Design review: an antibody Fv against ribosomal protein bS16

The target was small ribosomal subunit protein bS16 from an unclassified member of candidate division Zixibacteria.

Target sequence (residues cited without a prefix): MSVKLRLHRMGSKRRPFYRIVATDSRNRRDGRFIEVVGQYHPISKPPVFDVNQERVFYWLKTGSQPSQTVSSLLKQTGVWNKWLKLKKGESVSEMEVKKEVRQTSRKKSKKKQAKPEQATEAKA

Starting Fv (H: for heavy, L: for light, each chain numbered sequentially): VH: QVQLVQSGAEVKKPGASVKVSCKAFGYTFPFYFIHWVRQAPGQGLEWVGWIDAVNGRTRYAQKFQGRVTMTRDTSISTAYMELSRLRSDDTAVYYCARDNDQSEDALASWGQGTMVTVSS VL: DIQMTQSPSSVSASVGDRVTIACQASQYIDDFLNWYQQRPGKAPQLLIYKASSLESGVPSRFSGSGSGTDFTLTINSLQPEDFATYYCQQGYDDIFTFGGGTKLEIK

Predicted starting complex, target first:
Amino acid sequence: MSVKLRLHRMGSKRRPFYRIVATDSRNRRDGRFIEVVGQYHPISKPPVFDVNQERVFYWLKTGSQPSQTVSSLLKQTGVWNKWLKLKKGESVSEMEVKKEVRQTSRKKSKKKQAKPEQATEAKA
Amino acid sequence: QVQLVQSGAEVKKPGASVKVSCKAFGYTFPFYFIHWVRQAPGQGLEWVGWIDAVNGRTRYAQKFQGRVTMTRDTSISTAYMELSRLRSDDTAVYYCARDNDQSEDALASWGQGTMVTVSS
Amino acid sequence: DIQMTQSPSSVSASVGDRVTIACQASQYIDDFLNWYQQRPGKAPQLLIYKASSLESGVPSRFSGSGSGTDFTLTINSLQPEDFATYYCQQGYDDIFTFGGGTKLEIK
Repeated sequence: MSVKLRLHRMGSKRRPFYRIVATDSRNRRDGRFIEVVGQYHPISKPPVFDVNQERVFYWLKTGSQPSQTVSSLLKQTGVWNKWLKLKKGESVSEMEVKKEVRQTSRKKSKKKQAKPEQATEAKA
Repeated sequence: QVQLVQSGAEVKKPGASVKVSCKAFGYTFPFYFIHWVRQAPGQGLEWVGWIDAVNGRTRYAQKFQGRVTMTRDTSISTAYMELSRLRSDDTAVYYCARDNDQSEDALASWGQGTMVTVSS
Repeated sequence: DIQMTQSPSSVSASVGDRVTIACQASQYIDDFLNWYQQRPGKAPQLLIYKASSLESGVPSRFSGSGSGTDFTLTINSLQPEDFATYYCQQGYDDIFTFGGGTKLEIK
């Protein structure tokens, strides 16, 4: 079984936000997540990314692959660096992580964002 | 495995306030919404509002605006609903509920309910 | 507020029957429509979300359809445990609303 950590779009009828989900990469037809491990609010000021580190580390330990965006957010918050030290057997209890991340620079087209639905807001 | 445990039944007089708690187990509390839904005896379901546990933002049904306050304490995974200036028609079972993983408006997990009785 | 009108308010049926319950929104809600089952003395249980998606653990004899303003819950081959009250609920607006309920009774 191959598990990925990826973003799931939320808030389609409100300001958009995302959940970080563990999901089986083999079969997306079911549409079911294994679990939700965090939230990402790109529109907040500042933008925030918040994860359950224990659950993220569990999935990473089993060989799960974060998506490119999730990987970037894990690195920006220091969670990835904490994971690398944990893998080496080093103590991580004193390592702090942050929740603030960089603002995305892409704000040029609302149409690109409106398309995932196909998504619910296509008709609103 | 997800479990929402609510505080016990309350009896109040008109004009008083009540605060109901909802303690969450089995999931990462800040990552989901908590909704409050009430049901008067023999009646249907009535949505009261939601709170986004990560940031404390709320939305309330219009009829409760100004009388309800929803809060949470993420350190103990607990949500609260306070209803003030109680009237006899506020007598109901009050449920808390968590959304499902896919949709913040779909109420997948429910507490056991808290009976609030308002009588003189 | 978006009003949700359920029909019928009650229905009488036998085990094995096919039952259809309707829910109508007072304005367009896309597919942001959820269905719940409530047995007497129990908290509601989510059956269907997003108009047609079956919640985990819910039997496949339940199905939902519709979009826009008109929605249907269908129960194929009714079982004894299906005698309960059913509610629809819209989640399109920031203010959510439930339908009045449909009581499904044994004939």

All structures and effects on binding described here came from computational prediction, not from laboratory measurement.

Round 1. According to the prediction, H:Val54→Tyr boosted binding over the starting design. In CDR-H2, the valine had rested against target residues Gln39 and His41. The tyrosine kept Gln39 and gave up His41, but reached Val48 and Asp50 and formed a hydrogen bond to the latter. Elsewhere, L:Asp30 gained a salt bridge to Lys13. The larger ring probably helped by covering strand surface that valine was too short to reach. This variant became the parent, the design on which further changes were made.

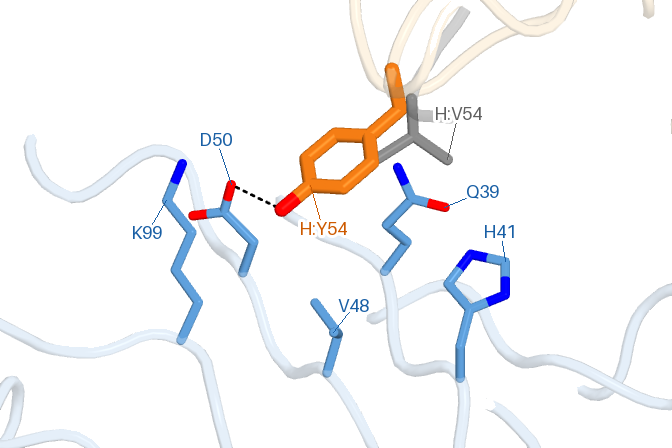
H:Val54→Tyr, with the old side chain in gray, the new one in orange, and target residues Gln39, His41, Val48, Asp50 and Lys99 in blue. In every panel, a dashed line is a polar contact in that particular model; the discussion ignores those that don't recur across predictions.

Round 2. With H:Phe33→Trp, the predicted affinity of the binder for the target stayed about where it was. This CDR-H1 phenylalanine had lain against Phe17, whereas the tryptophan found no lasting partner. The backbone hydrogen bond between H:Asn100 and Arg19 and the L:Asp30 salt bridge also disappeared, while L:Phe32 came into contact with Ser12. The contacts did not explain why these losses cost so little. The parent was retained.

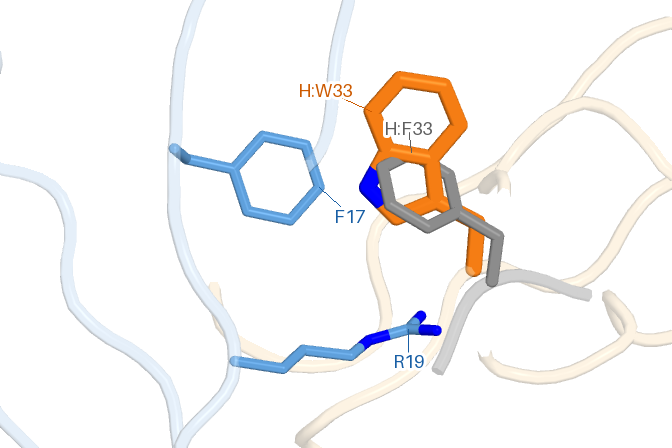
H:Phe33→Trp, shown with target residues Phe17 and Arg19.

Round 3. H:Phe31→Thr: modelled binding deteriorated sharply versus the parent. The phenylalanine, in CDR-H1, had spanned two stretches of the target, Val37 to Gln39 and Asp50 to Asn52, and made a backbone hydrogen bond with Arg19. The threonine variant could not be placed reliably on the target, so its contacts were unknown. Because Gly38 has no side chain, it plausibly left room for a flat ring to lie close to the strand, a space that a short, polar threonine would fill poorly. The change was dropped.

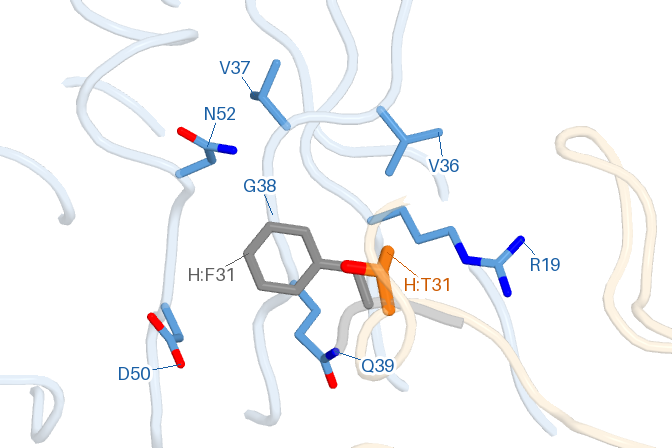
H:Phe31→Thr, shown with target residues Arg19, Val36 to Gln39, Asp50 and Asn52.

Round 4. H:Tyr32→Leu was evaluated for its effect on binding, and the computed verdict was unfavorable. The CDR-H1 tyrosine had pressed against Arg19 and Val36, but leucine only grazed Arg19. The backbone hydrogen bond from H:Asn100 to that arginine was lost, as was the L:Asp30 salt bridge. An aromatic face is a good partner for the flat, charged end of arginine, and a branched aliphatic side chain probably could not replace it. The parent kept its tyrosine.

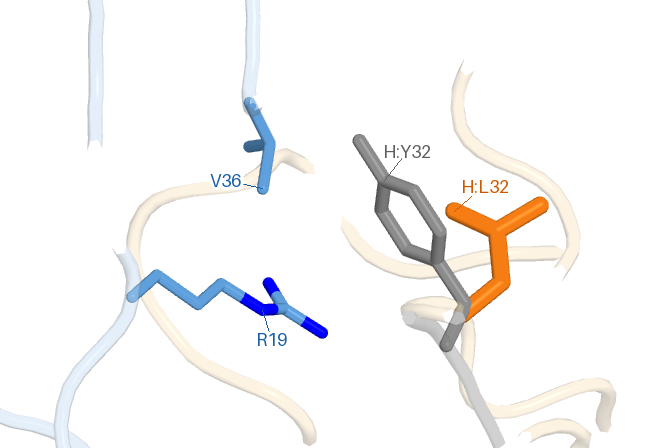
H:Tyr32→Leu, shown with target residues Arg19 and Val36.

Round 5. With H:Phe31→Tyr, predicted binding weakened. The tyrosine covered much the same patch as phenylalanine, gaining Val36 and losing Asp50. It added a backbone hydrogen bond with Gln39 and a hydrogen bond to the backbone of Asn52, while the L:Asp30 salt bridge was again absent. These contacts did not readily account for the decline. One possibility was that stripping water from the hydroxyl cost more than its new bond returned. Phenylalanine stayed.

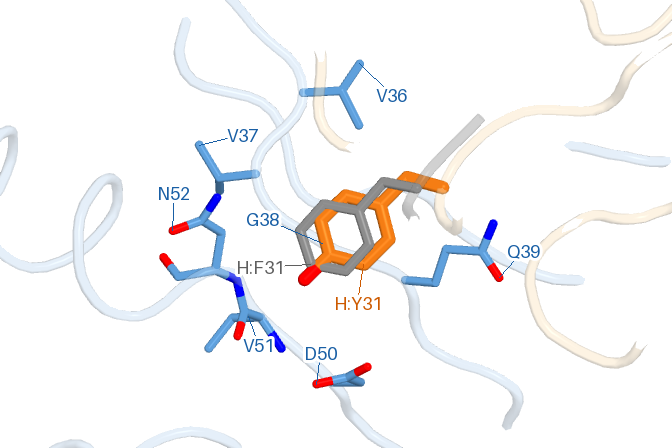
H:Phe31→Tyr, shown with target residues Val36 to Gln39 and Asp50 to Asn52.

Round 6. Relative to the parent, L:Tyr92→Thr did not appreciably alter the modelled association with the target. The tyrosine, in CDR-L3, had only brushed Ser12, and threonine made no persistent contact. The binder shifted its position on the target, but the ring itself had apparently contributed little. The change was not carried forward.

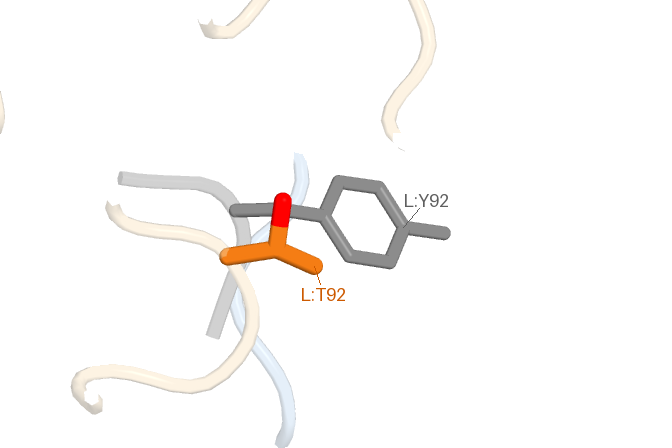
L:Tyr92→Thr, with the old binder overlaid on the new pose and no target residue near enough to be drawn.

Round 7. According to the prediction, H:Tyr54→Phe/H:Arg57→Glu boosted binding greatly. Both positions lay in CDR-H2. Phenylalanine gave up the hydrogen bond to Asp50, but stayed against Gln39, Val48 and Asp50 and recovered His41. H:Arg57 had made no stable contact, and the glutamate lightly touched Arg15. That target arginine now also met H:Phe33 and H:Trp50, although it sat near the like charge of H:Arg59. The L:Asp30 salt bridge was lost, which suggested it was dispensable. Reversing the charge at H:57 may have made the binder more hospitable to Arg15, and the plain ring may have fitted better at H:54, but neither change was tried alone. The pair was carried forward as the new parent.

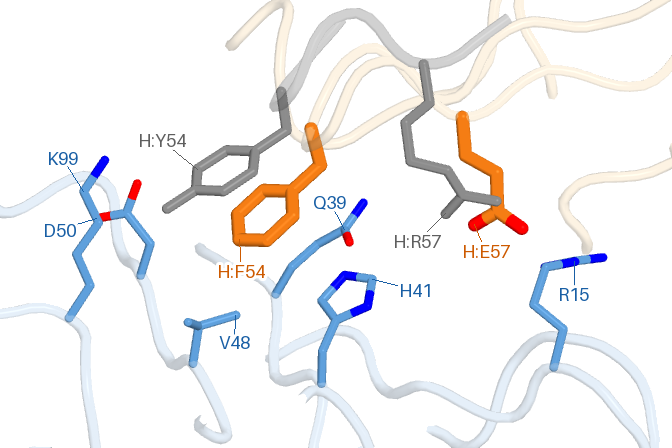
H:Tyr54→Phe/H:Arg57→Glu, shown with target residues Arg15, Gln39, His41, Val48, Asp50 and Lys99.

Round 8. With H:Pro30→Arg, the computed affinity for the target rose. The CDR-H1 proline had made only glancing contact with Gln39. Arginine formed a salt bridge with Asp50 and a hydrogen bond to the backbone of Val51. Farther away, H:Glu104 settled against Gly11 and L:Ser56 against Arg32. The long, positive side chain seemed to suit an acidic residue with accessible backbone beside it, enough to outweigh any repulsion from nearby Lys99. This variant became the parent.

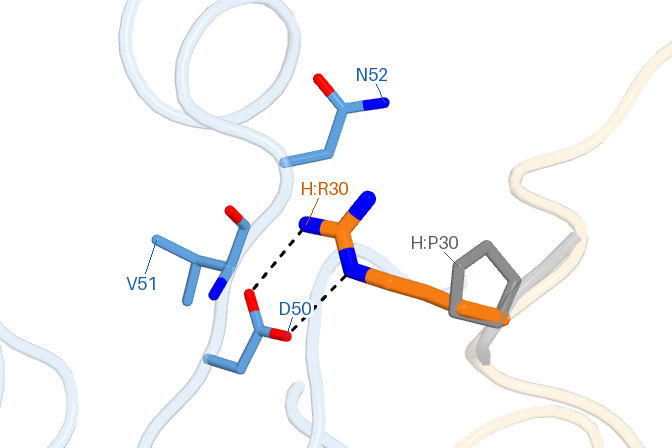
H:Pro30→Arg, shown with target residues Asp50, Val51 and Asn52.

Round 9. H:Phe31→Thr, applied to the updated parent: predicted binding deteriorated. The phenylalanine had covered Val36 to Gln39 and Asp50 to Asn52, whereas threonine held only Gly38 and the backbone hydrogen bond with Arg19. Its neighbor H:Arg30 picked up a backbone hydrogen bond with Gln39 and leaned onto Asp50, while L:Ser56 lost its packing against Arg32. The penalty was milder than in round 3, perhaps because the surrounding interface now offered more support, but that support did not replace the ring. The change was dropped.

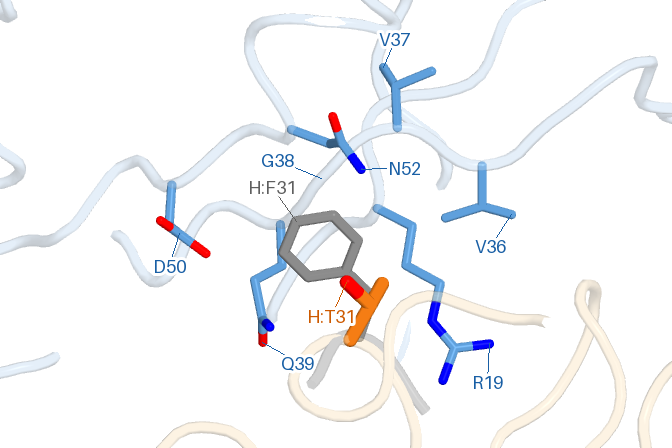
H:Phe31→Thr, shown with target residues Arg19, Val36 to Gln39, Asp50 and Asn52.

Round 10. H:Phe31→Met/L:Asp94→Glu was evaluated next, and its predicted effect on binding was unfavorable. Methionine preserved the backbone hydrogen bonds with Arg19 and Gln39 and still lay against Gly38, Gln39 and Val51, but lost Val36, Val37, Asp50 and Asn52. In CDR-L3, the aspartate had formed a salt bridge with Arg15, whereas the longer glutamate touched Ser12 and hydrogen-bonded to it. A flexible side chain covering less than the ring was a plausible cause, although the two changes could not be separated. Neither was kept.

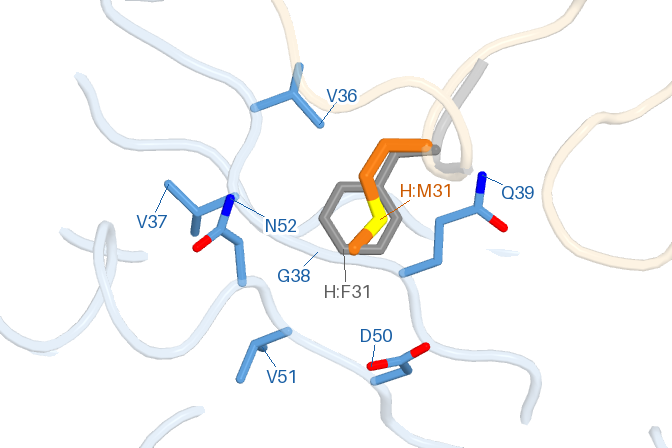
H:Phe31→Met, shown with target residues Val36 to Gln39 and Asp50 to Asn52.

Round 11. With L:Asp94→Arg, modelled binding held roughly steady. The salt bridge to Arg15 vanished, and the new arginine merely skimmed Gly11 and Phe17. H:Trp50 lost its contact with Arg15 and H:Glu104 its packing against Gly11, but H:Arg59 was also no longer close to Arg15. Relief of that repulsion may have offset the losses. Tolerance of a charge reversal here pointed toward methionine as the liability in round 10, without proving it. The parent was unchanged.

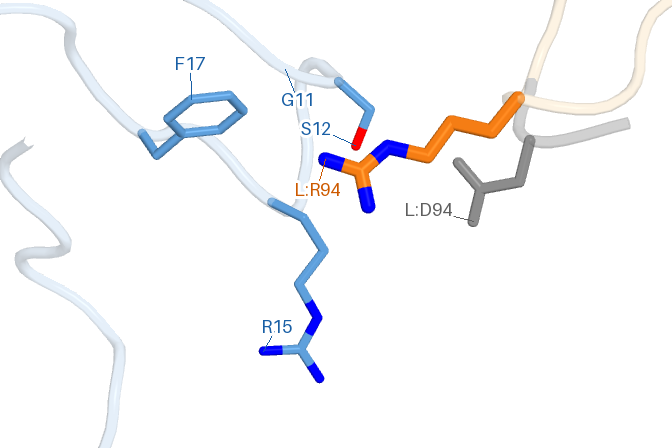
L:Asp94→Arg, shown with target residues Gly11, Ser12, Arg15 and Phe17.

Round 12. Relative to the parent, L:Tyr28→Met left the predicted association essentially unaltered. Neither side chain at this CDR-L1 position engaged the target consistently, so there was probably little to gain or lose. Tyrosine was retained.

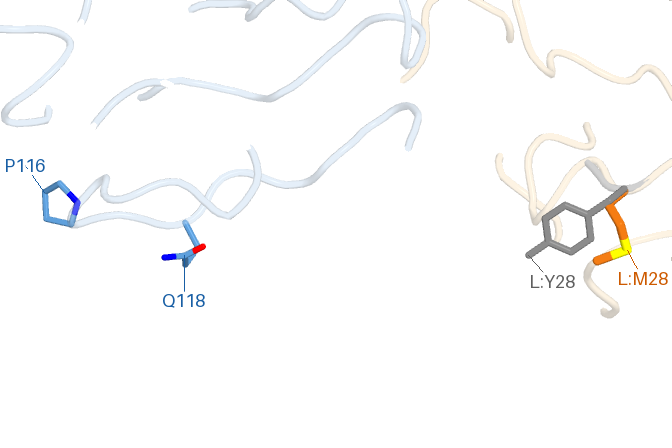
L:Tyr28→Met, shown with target residues Pro116 and Gln118.

Round 13. In the prediction, L:Ser56→Gln appeared neutral for binding. The CDR-L2 serine had sat against Arg32 and hydrogen-bonded to it, while glutamine scarcely made contact. Hydrogen bonds to surface arginines often add little because water can substitute for them, which may have applied here. The parent kept its serine.

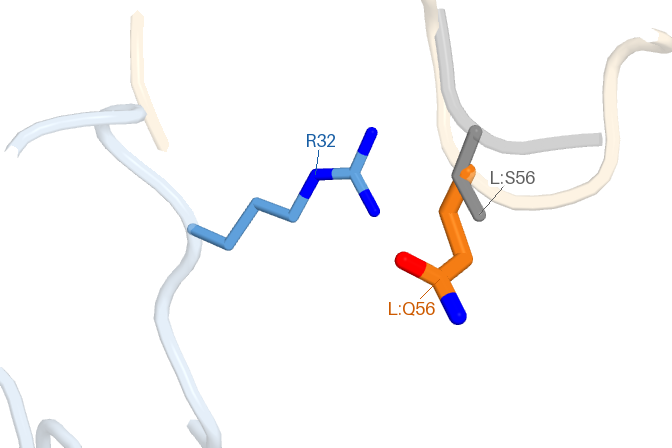
L:Ser56→Gln, shown with target residue Arg32.

Round 14. With H:Gln102→His, the expected affinity remained about the same. Both residues at this CDR-H3 position made a backbone hydrogen bond with His8 and rested against target Phe33. A main-chain bond need not depend on the side chain, and histidine apparently covered the phenylalanine about as well as glutamine had. The change was not adopted.

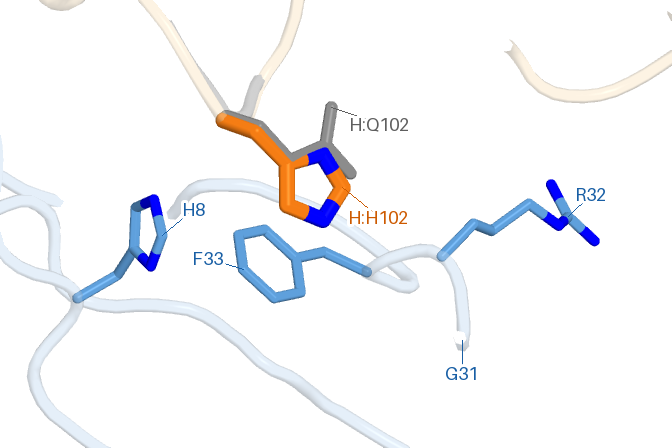
H:Gln102→His, shown with target residues His8, Gly31, Arg32 and Phe33.

The best design overall was the parent established in round 8. It differed from the start by H:Pro30→Arg/H:Val54→Phe/H:Arg57→Glu and was predicted to bind far better, with a confidently modelled interface.

Final Fv: VH: QVQLVQSGAEVKKPGASVKVSCKAFGYTFRFYFIHWVRQAPGQGLEWVGWIDAFNGETRYAQKFQGRVTMTRDTSISTAYMELSRLRSDDTAVYYCARDNDQSEDALASWGQGTMVTVSS VL: DIQMTQSPSSVSASVGDRVTIACQASQYIDDFLNWYQQRPGKAPQLLIYKASSLESGVPSRFSGSGSGTDFTLTINSLQPEDFATYYCQQGYDDIFTFGGGTKLEIK

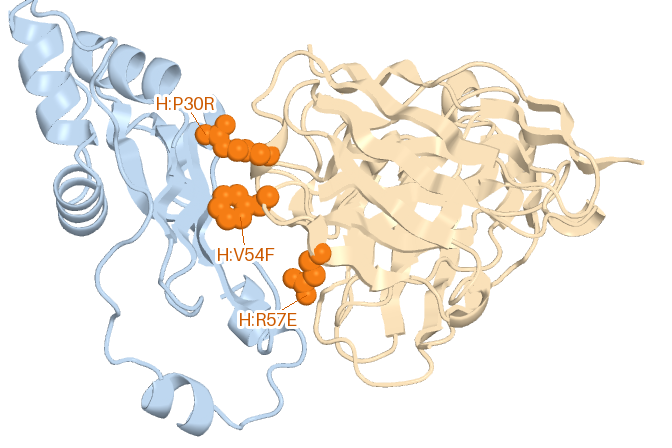
The whole final complex, with the target in pale blue, the binder in pale orange and the side chains that differ from the start as orange spheres.

Taken together, the predictions favored a binder that laid heavy-chain aromatic rings across the target's strands and placed complementary charges beside them. The clearest preference was for phenylalanine at H:31, over Gly38 and its neighbors, with tyrosine at H:32 against Arg19 and Val36. They also favored an aromatic ring at H:54, reaching Val48 and Asp50, and arginine at H:30, pairing with Asp50. Glutamate at H:57, near Arg15, was supported only in combination with H:Phe54. In CDR-H3, H:Asp99 supplied a salt bridge to Arg19, H:Asn100 and H:Asp101 made backbone bonds to the same residue, and H:Glu104 paired with Arg15, although none of these positions was varied.

The predictions argued against shrinking H:Phe31 to threonine, adding a hydroxyl to its ring, or replacing H:Tyr32 with leucine. Methionine at H:31 was suspect too, though it was seen only alongside L:Glu94. The single changes tried at H:33, H:102, L:28, L:56, L:92 and L:94 made little computed difference, so those positions looked more forgiving than the aromatic pair at H:31 and H:32.